The target is a bacterial hydrogenase formation chaperone of the HypC/HybG/HupF family: MCLGIPGKVLEIREQDALPMGKVEFGGIAKEVCLAYVPEAQVGDYVLVHVGFAISRIDEEEAREIFSYIEQIGQLGELEDAEPPLPEADAASLEAAP

The starting binder was a nanobody (VHH) of 126 residues: QVQLVESGGGSVQAGGSLRLSCAASGNILDFRAVGWFRQAPGKEREGVAALVIDIDKAYYADSVKGRFTVSLDNAKNTVYLQMNSLKPEDTALYYCAAIDRDSEDGNPKLSDFDYWGQGTQVTVSA

In silico complex, binder last:
Amino acid sequence: MCLGIPGKVLEIREQDALPMGKVEFGGIAKEVCLAYVPEAQVGDYVLVHVGFAISRIDEEEAREIFSYIEQIGQLGELEDAEPPLPEADAASLEAAP
Amino acid sequence: QVQLVESGGGSVQAGGSLRLSCAASGNILDFRAVGWFRQAPGKEREGVAALVIDIDKAYYADSVKGRFTVSLDNAKNTVYLQMNSLKPEDTALYYCAAIDRDSEDGNPKLSDFDYWGQGTQVTVSA
Repeated sequence: MCLGIPGKVLEIREQDALPMGKVEFGGIAKEVCLAYVPEAQVGDYVLVHVGFAISRIDEEEAREIFSYIEQIGQLGELEDAEPPLPEADAASLEAAP
Repeated sequence: QVQLVESGGGSVQAGGSLRLSCAASGNILDFRAVGWFRQAPGKEREGVAALVIDIDKAYYADSVKGRFTVSLDNAKNTVYLQMNSLKPEDTALYYCAAIDRDSEDGNPKLSDFDYWGQGTQVTVSA
């Protein structure tokens, strides 16, 4: 039951007439159409479904949704063998934007 | 298999108008978006207009904004591109393309358009 995957907008540009965003999902960035959320800005979190952002969400909402998706994946599908996120260096944690 | 067929191209003088049609073999409401692209000889293909189906909202490149209009006729399963105030710079092969609504890969996908027509030529003479 995944309505969308939360991601962070890194860039926004027009491409081929469409409003596009480069959106980061757990360290991987993908191009996503932002037509449904014209208010989105760089640094915002969005919920993405099938190549389109469907709503803007805040960081806490993104974290909660991501945690829920992980729980469902672990309970329902015996895990896709997702390794834990790499631990950040102390300097990265302290200085990360 | 989804097929897109463009029609309505031709030759006009600058300032003239043309209406292109994009007829789909499948249900056009099953697309996420339908876009119009063009490619002039020796140039990269560029998108000029798009219609996002769910929200019925059209988007235009700056070079055609105010002159081109996209519309949808559900009954005819056709998307149109009305081109007004045509300029010689609009001369190109025009393509219709579509993004499938129901493509689910499990990961967010950068949309390349899934289906393409063969193109219809538009020539605008000075």

Residues are numbered sequentially along each chain, without an antibody numbering scheme. Nothing was measured in the lab: the structures were computed, and each effect was judged by how a prediction model rated the interface.

The site combined strands and loops of the target. In the starting model, the binder's CDR2 lay against target L18, P19, A35 and Y36, with hydrogen bonds from binder D54 to Y36 and from binder Y59 to the backbone of A35. R32 in CDR1 rested on target F52, while P108 and F113 in CDR3 met target I5 and L18, respectively. In the framework, F37 and G47 contacted target D16, and D62 sat near the like charge of target E14.

Round 1 made the change K109->R in CDR3, where the lysine only grazed target G51. Predicted affinity stayed level, and the starting design remained the running best. The arginine found no steady partner, although binder Y59 picked up target A17. Exchanging one long, positive side chain for another apparently mattered little here.

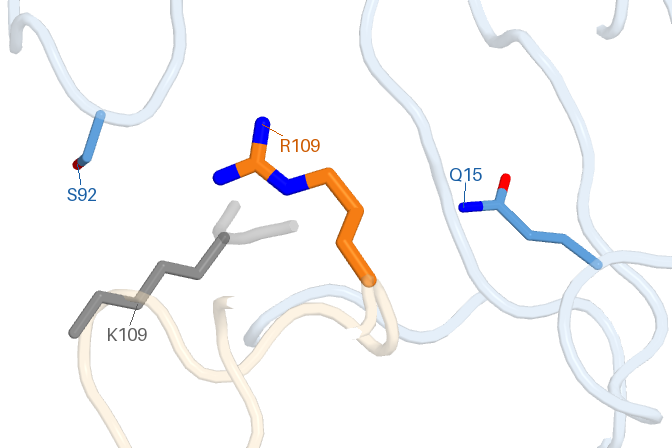
K109->R near target Q15 and S92, with the old binder laid onto the new pose, the old side chain gray, the new one orange and target residues blue. Dashes in these pictures mark polar contacts in a single prediction; the text follows the consensus of the predictions, so the two can differ.

Round 2 tried Y59->W in CDR2. The tyrosine lay against target L18, P19 and A35 and hydrogen-bonded to the A35 backbone. The calculation disfavored the change, and it was dropped. The variant could not be placed on the target with confidence, so its contacts were unknown. Tryptophan is bulkier and lacks the hydroxyl, and either difference could have spoiled the fit.

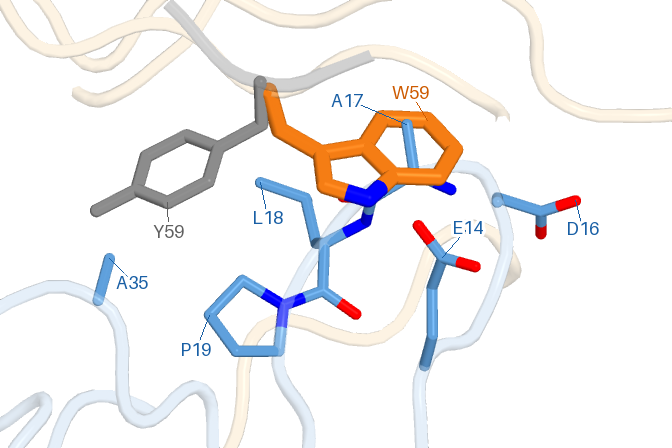
Y59->W laid onto the earlier design's pose, with target E14, D16, A17, L18, P19 and A35.

In round 3, CDR3 received S111->A, at a serine in marginal contact with target G51. The calculation had no real preference, so the running best stood. Alanine brushed target M20 and G51, and the lost hydroxyl seemed to have contributed little in this design.

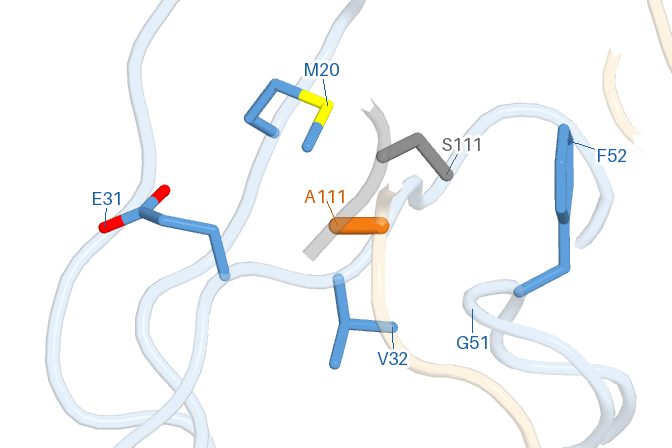
S111->A with target M20, E31, V32, G51 and F52.

Round 4 returned to the lysine that grazed target G51, this time with K109->S. Predicted affinity rose, and the variant became the running best. Serine sat against target K30, while binder L110 gained contact with target G51 and binder Y59 with target A17. A short, uncharged side chain may have let the loop settle closer than lysine or arginine allowed, especially beside a positive target residue.

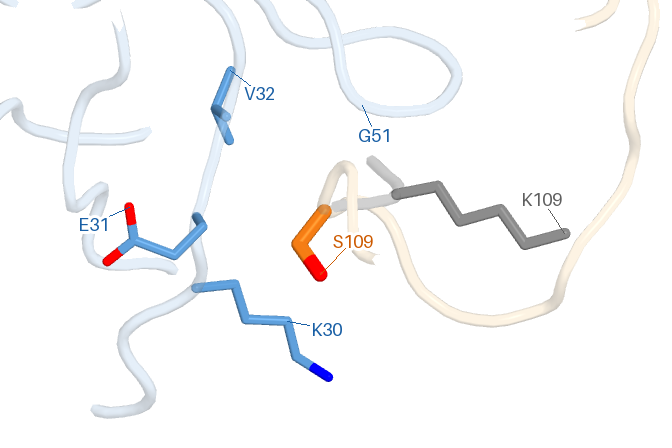
K109->S with target K30, E31, V32 and G51, the old binder laid onto the new pose.

Round 5 combined A33->I in CDR1 with V52->F in CDR2. The alanine hardly reached target F52, and the valine lay against target A35 and Y36. The pair was favored by the calculation and carried forward. The binder's new F52 kept both contacts and added target L18, whereas I33 had no steady partner. The pose also shifted: binder D62 gained a backbone hydrogen bond with target E14, while binder F37, A50 and I55 lost contact with target D16, L18 and A35, respectively. Wider hydrophobic coverage was a plausible explanation, but neither change could be credited alone.

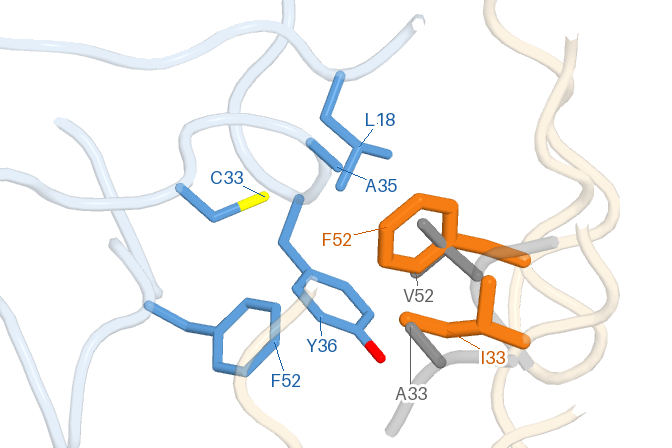
V52->F and A33->I with target L18, C33, A35, Y36 and F52.

Round 6 tested R32->P in CDR1, where the arginine now hydrogen-bonded to target Y36. Predicted affinity fell sharply, and arginine was retained. No reliable pose emerged. Besides removing that bond, proline restricts the backbone and has no amide hydrogen to donate, so it may have distorted the loop.

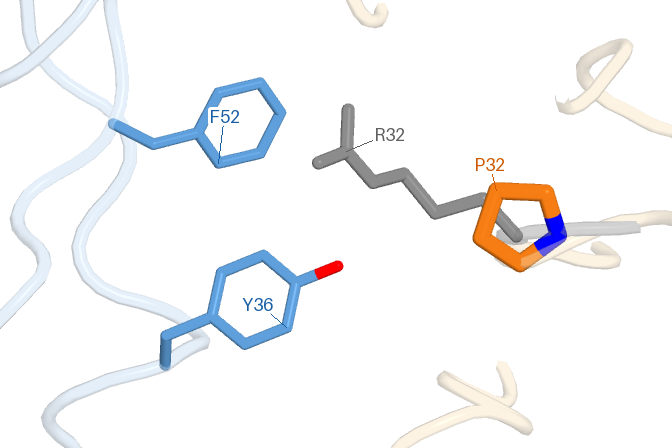
R32->P with target Y36 and F52.

Round 7 introduced G106->F in CDR3, at a glycine that just skimmed target F52. The calculation favored it, making this the running best. The new ring packed against target F52, as did binder I33, and binder P108 reached target M20, although binder D62 lost its backbone bond with target E14. Glycine offers no side chain to cover an aromatic neighbor, and phenylalanine probably helped by burying that hydrophobic surface.

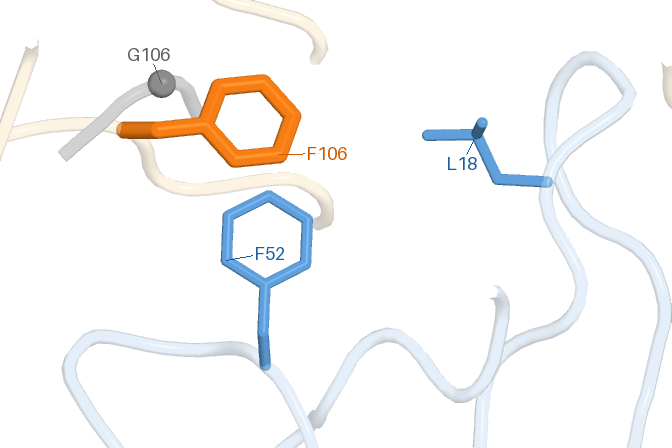
G106->F with target L18 and F52.

Round 8 changed two CDR2 residues, D54->Q and Y59->N. The aspartate touched and hydrogen-bonded to target Y36, and the tyrosine lay on target P19 and A35, bonding to the A35 backbone. The pair was strongly disfavored by the calculation and discarded. Binder Q54 only brushed target Y36 and P97. Binder N59 instead bonded to target E14 and the backbone of A17, against which it also rested. These new bonds apparently could not replace the hold on the A35–Y36 loop, though the share of each change was unknown.

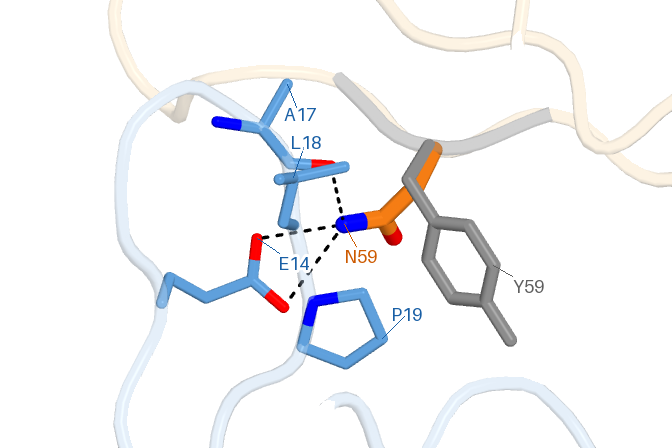
Y59->N with target E14, A17, L18 and P19, the old binder laid onto the new pose.

Round 9 made Y59->E alone, replacing the same ring on target P19 and A35. Predicted affinity fell, so tyrosine stayed. Glutamate kept only the P19 contact, and binder K57 took over the bond to the A35 backbone without rescuing the result. Taken together, the variants at position 59 suggested a need for both a ring of the right size and a well-placed hydrogen bond donor.

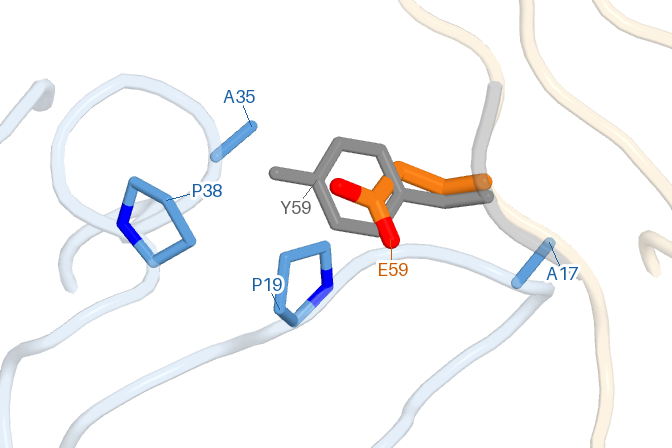
Y59->E with target A17, P19, A35 and P38.

Round 10 paired F52->L in CDR2 with D105->Y in CDR3. Binder F52 by now touched target L18, C33, A35, Y36 and F52, while D105 was at the fringe of target V50. Predicted affinity was essentially unchanged, and neither change was kept. Leucine held only A35 and Y36, and tyrosine came no more firmly onto V50. Binder A50 and Y59 gained target L18, and binder P108 gained target E31, perhaps making up for the lost ring.

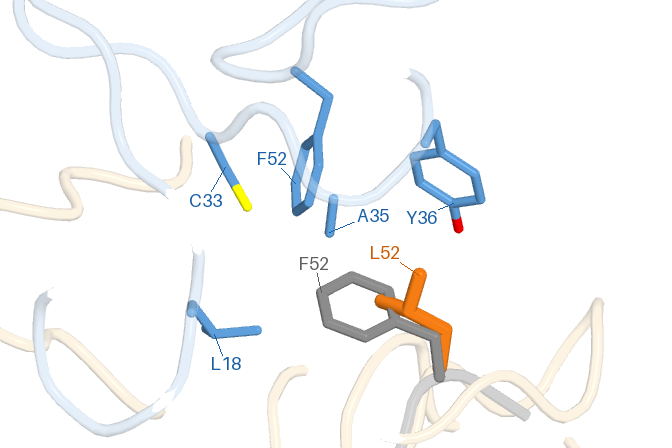
F52->L with target L18, C33, A35, Y36 and F52.

Round 11 took F52->L by itself, removing the same broadly connected binder ring. The calculation was again indifferent, and the running best kept phenylalanine. Leucine lay on target A35 and Y36 while binder A50 covered target L18. Position 52 thus seemed not to require an aromatic ring, and D105->Y had evidently added little.

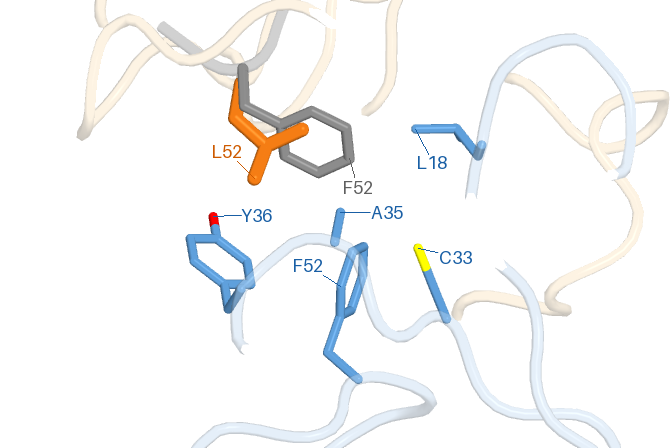
F52->L alone, with target L18, C33, A35, Y36 and F52.

In round 12 the change was F113->Y, at a CDR3 residue that no longer had a steady target contact. Predicted affinity rose, and tyrosine entered the running best. It had no steady contact either, though binder P108 now met target F52. An effect on the shape of CDR3 was possible, but the residue's own contacts did not explain the gain.

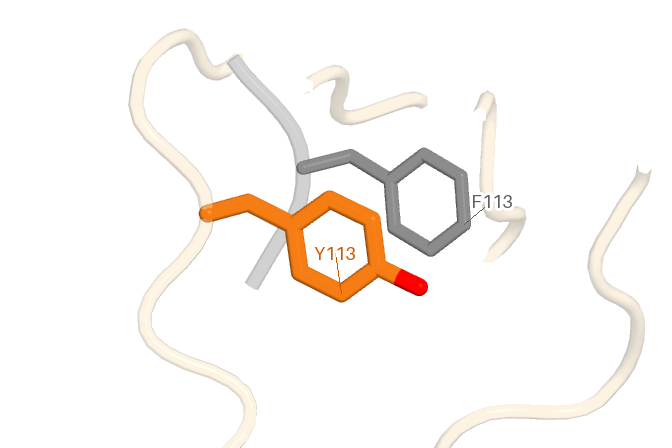
F113->Y, with no target residue close enough to be drawn.

Round 13 tried L110->K in CDR3, where the leucine by then had no lasting contact with the target. Predicted affinity held steady, and the change was set aside. Lysine also stayed clear of the target, which probably explained why a new charge was tolerated.

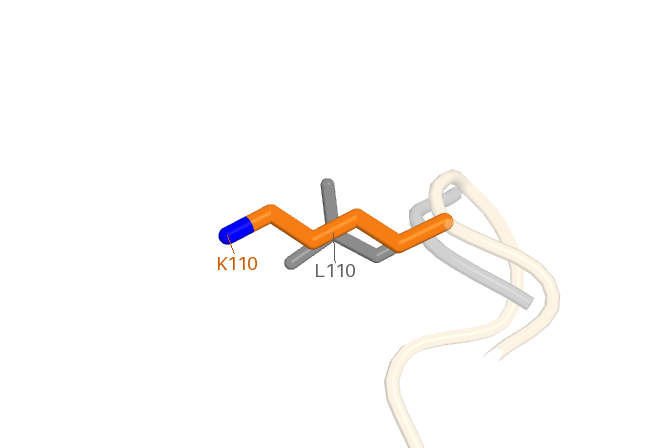
L110->K, with no target residue near enough to be drawn.

Round 14 combined I55->Q in CDR2 with S109->G in CDR3. The isoleucine lay against target Y36, while the serine now touched target E31 and made a backbone hydrogen bond with target Q15. A large fall in predicted affinity followed, and both changes were dropped. Glutamine still reached Y36, glycine only skimmed Q15, and binder P108 lost target F52. Either a more polar neighbor for Y36 or a looser CDR3 could have been responsible.

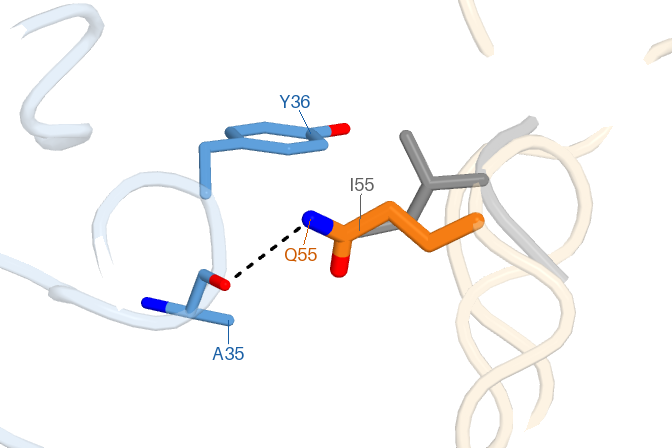
I55->Q with target A35 and Y36.

Round 15 tested R32->N, at an arginine that lay against target Y36 and F52 and hydrogen-bonded to Y36. The calculation rated the variant about equal to the running best, which stood. Asparagine scarcely reached Y36, and binder D54 also lost its contact and bond with that residue. These interactions therefore looked dispensable here, suggesting that proline's earlier penalty arose from its effect on the backbone.

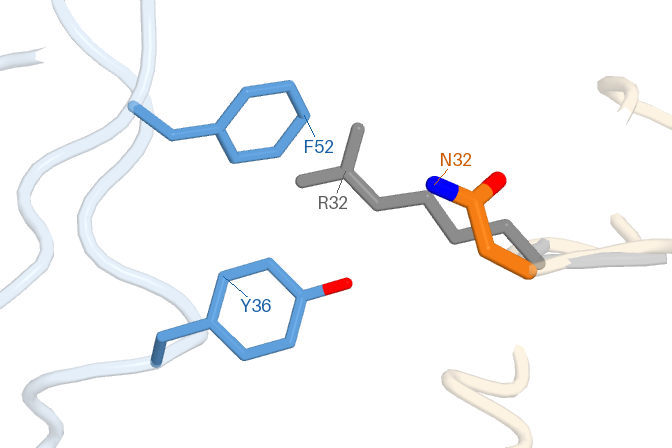
R32->N with target Y36 and F52.

Round 16 made I55->T, at the isoleucine resting on target Y36. The calculation disfavored it heavily, and isoleucine was kept. Threonine still touched Y36, so the pattern of contacts did not explain the loss. Threonine shares isoleucine's branching but is smaller and polar, and glutamine is polar too. The likely inference was that Y36 needed a substantial nonpolar surface against it.

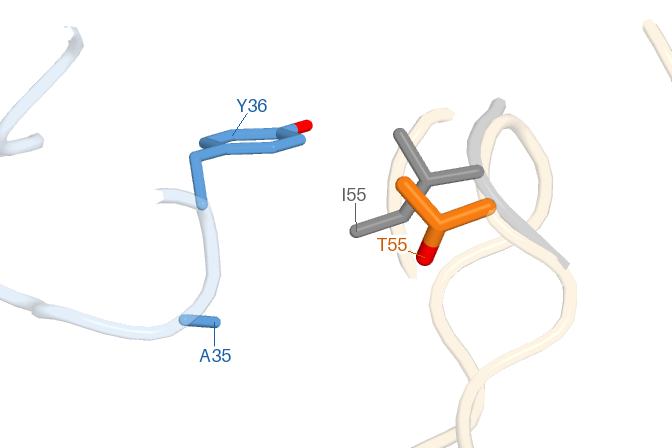
I55->T with target A35 and Y36.

Round 17 applied S109->G alone, at the serine that touched target E31 and made the backbone bond with target Q15. There was no appreciable change in predicted affinity, and serine stayed. Glycine kept the Q15 bond while giving up E31, so smallness seemed to matter more than the hydroxyl. This also pointed to I55->Q as the main cause of the fall in round 14.

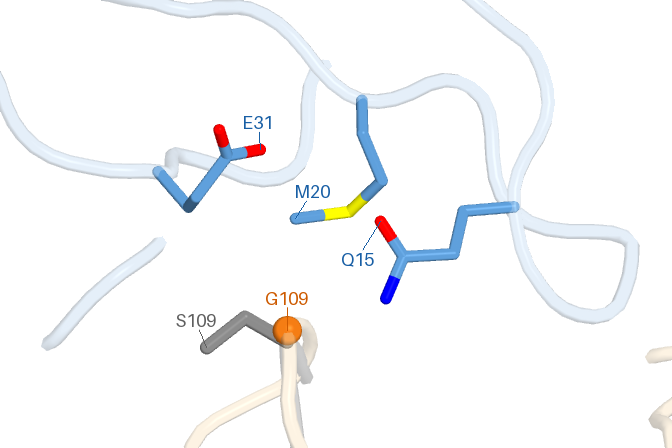
S109->G with target Q15, M20 and E31.

The best design overall came from round 12 and carried A33->I, V52->F, G106->F, K109->S and F113->Y. Its predicted affinity was far above that of the start, and its interface was modelled with confidence.

Its sequence was: QVQLVESGGGSVQAGGSLRLSCAASGNILDFRIVGWFRQAPGKEREGVAALFIDIDKAYYADSVKGRFTVSLDNAKNTVYLQMNSLKPEDTALYYCAAIDRDSEDFNPSLSDYDYWGQGTQVTVSA

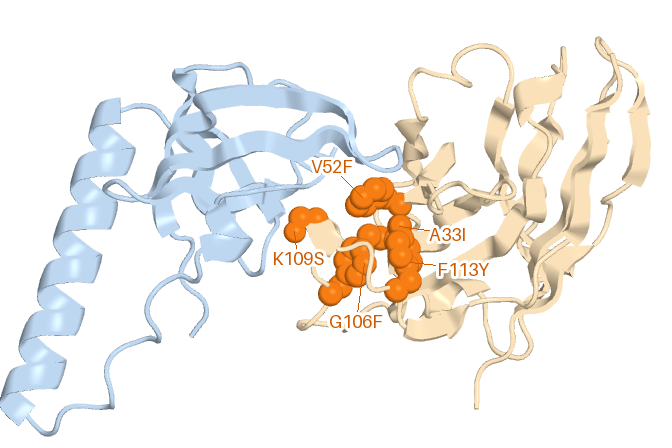
The whole final complex, with the target pale blue, the binder pale orange and the side chains that differ from the start as orange spheres.

The predictions favored a binder that held the target's A35–Y36 loop with CDR2 and covered target F52 with hydrophobic side chains. In CDR2, they preferred isoleucine at binder position 55 against target Y36, and tyrosine at 59, lying on target P19 and bonding to the A35 backbone. At binder position 52, phenylalanine and leucine served about equally. Target F52 was covered by phenylalanine at binder position 106, with I33 and P108 alongside, although I33 was never tested alone. The calculation also favored a small residue at binder position 109, serine or glycine, and tyrosine at 113 for reasons that remained unclear.

The predictions argued against polar replacements at binder position 55, tryptophan or glutamate at 59, the pairing of Q54 with N59, and proline at 32. Long, positive side chains at 109 were also less favored than serine.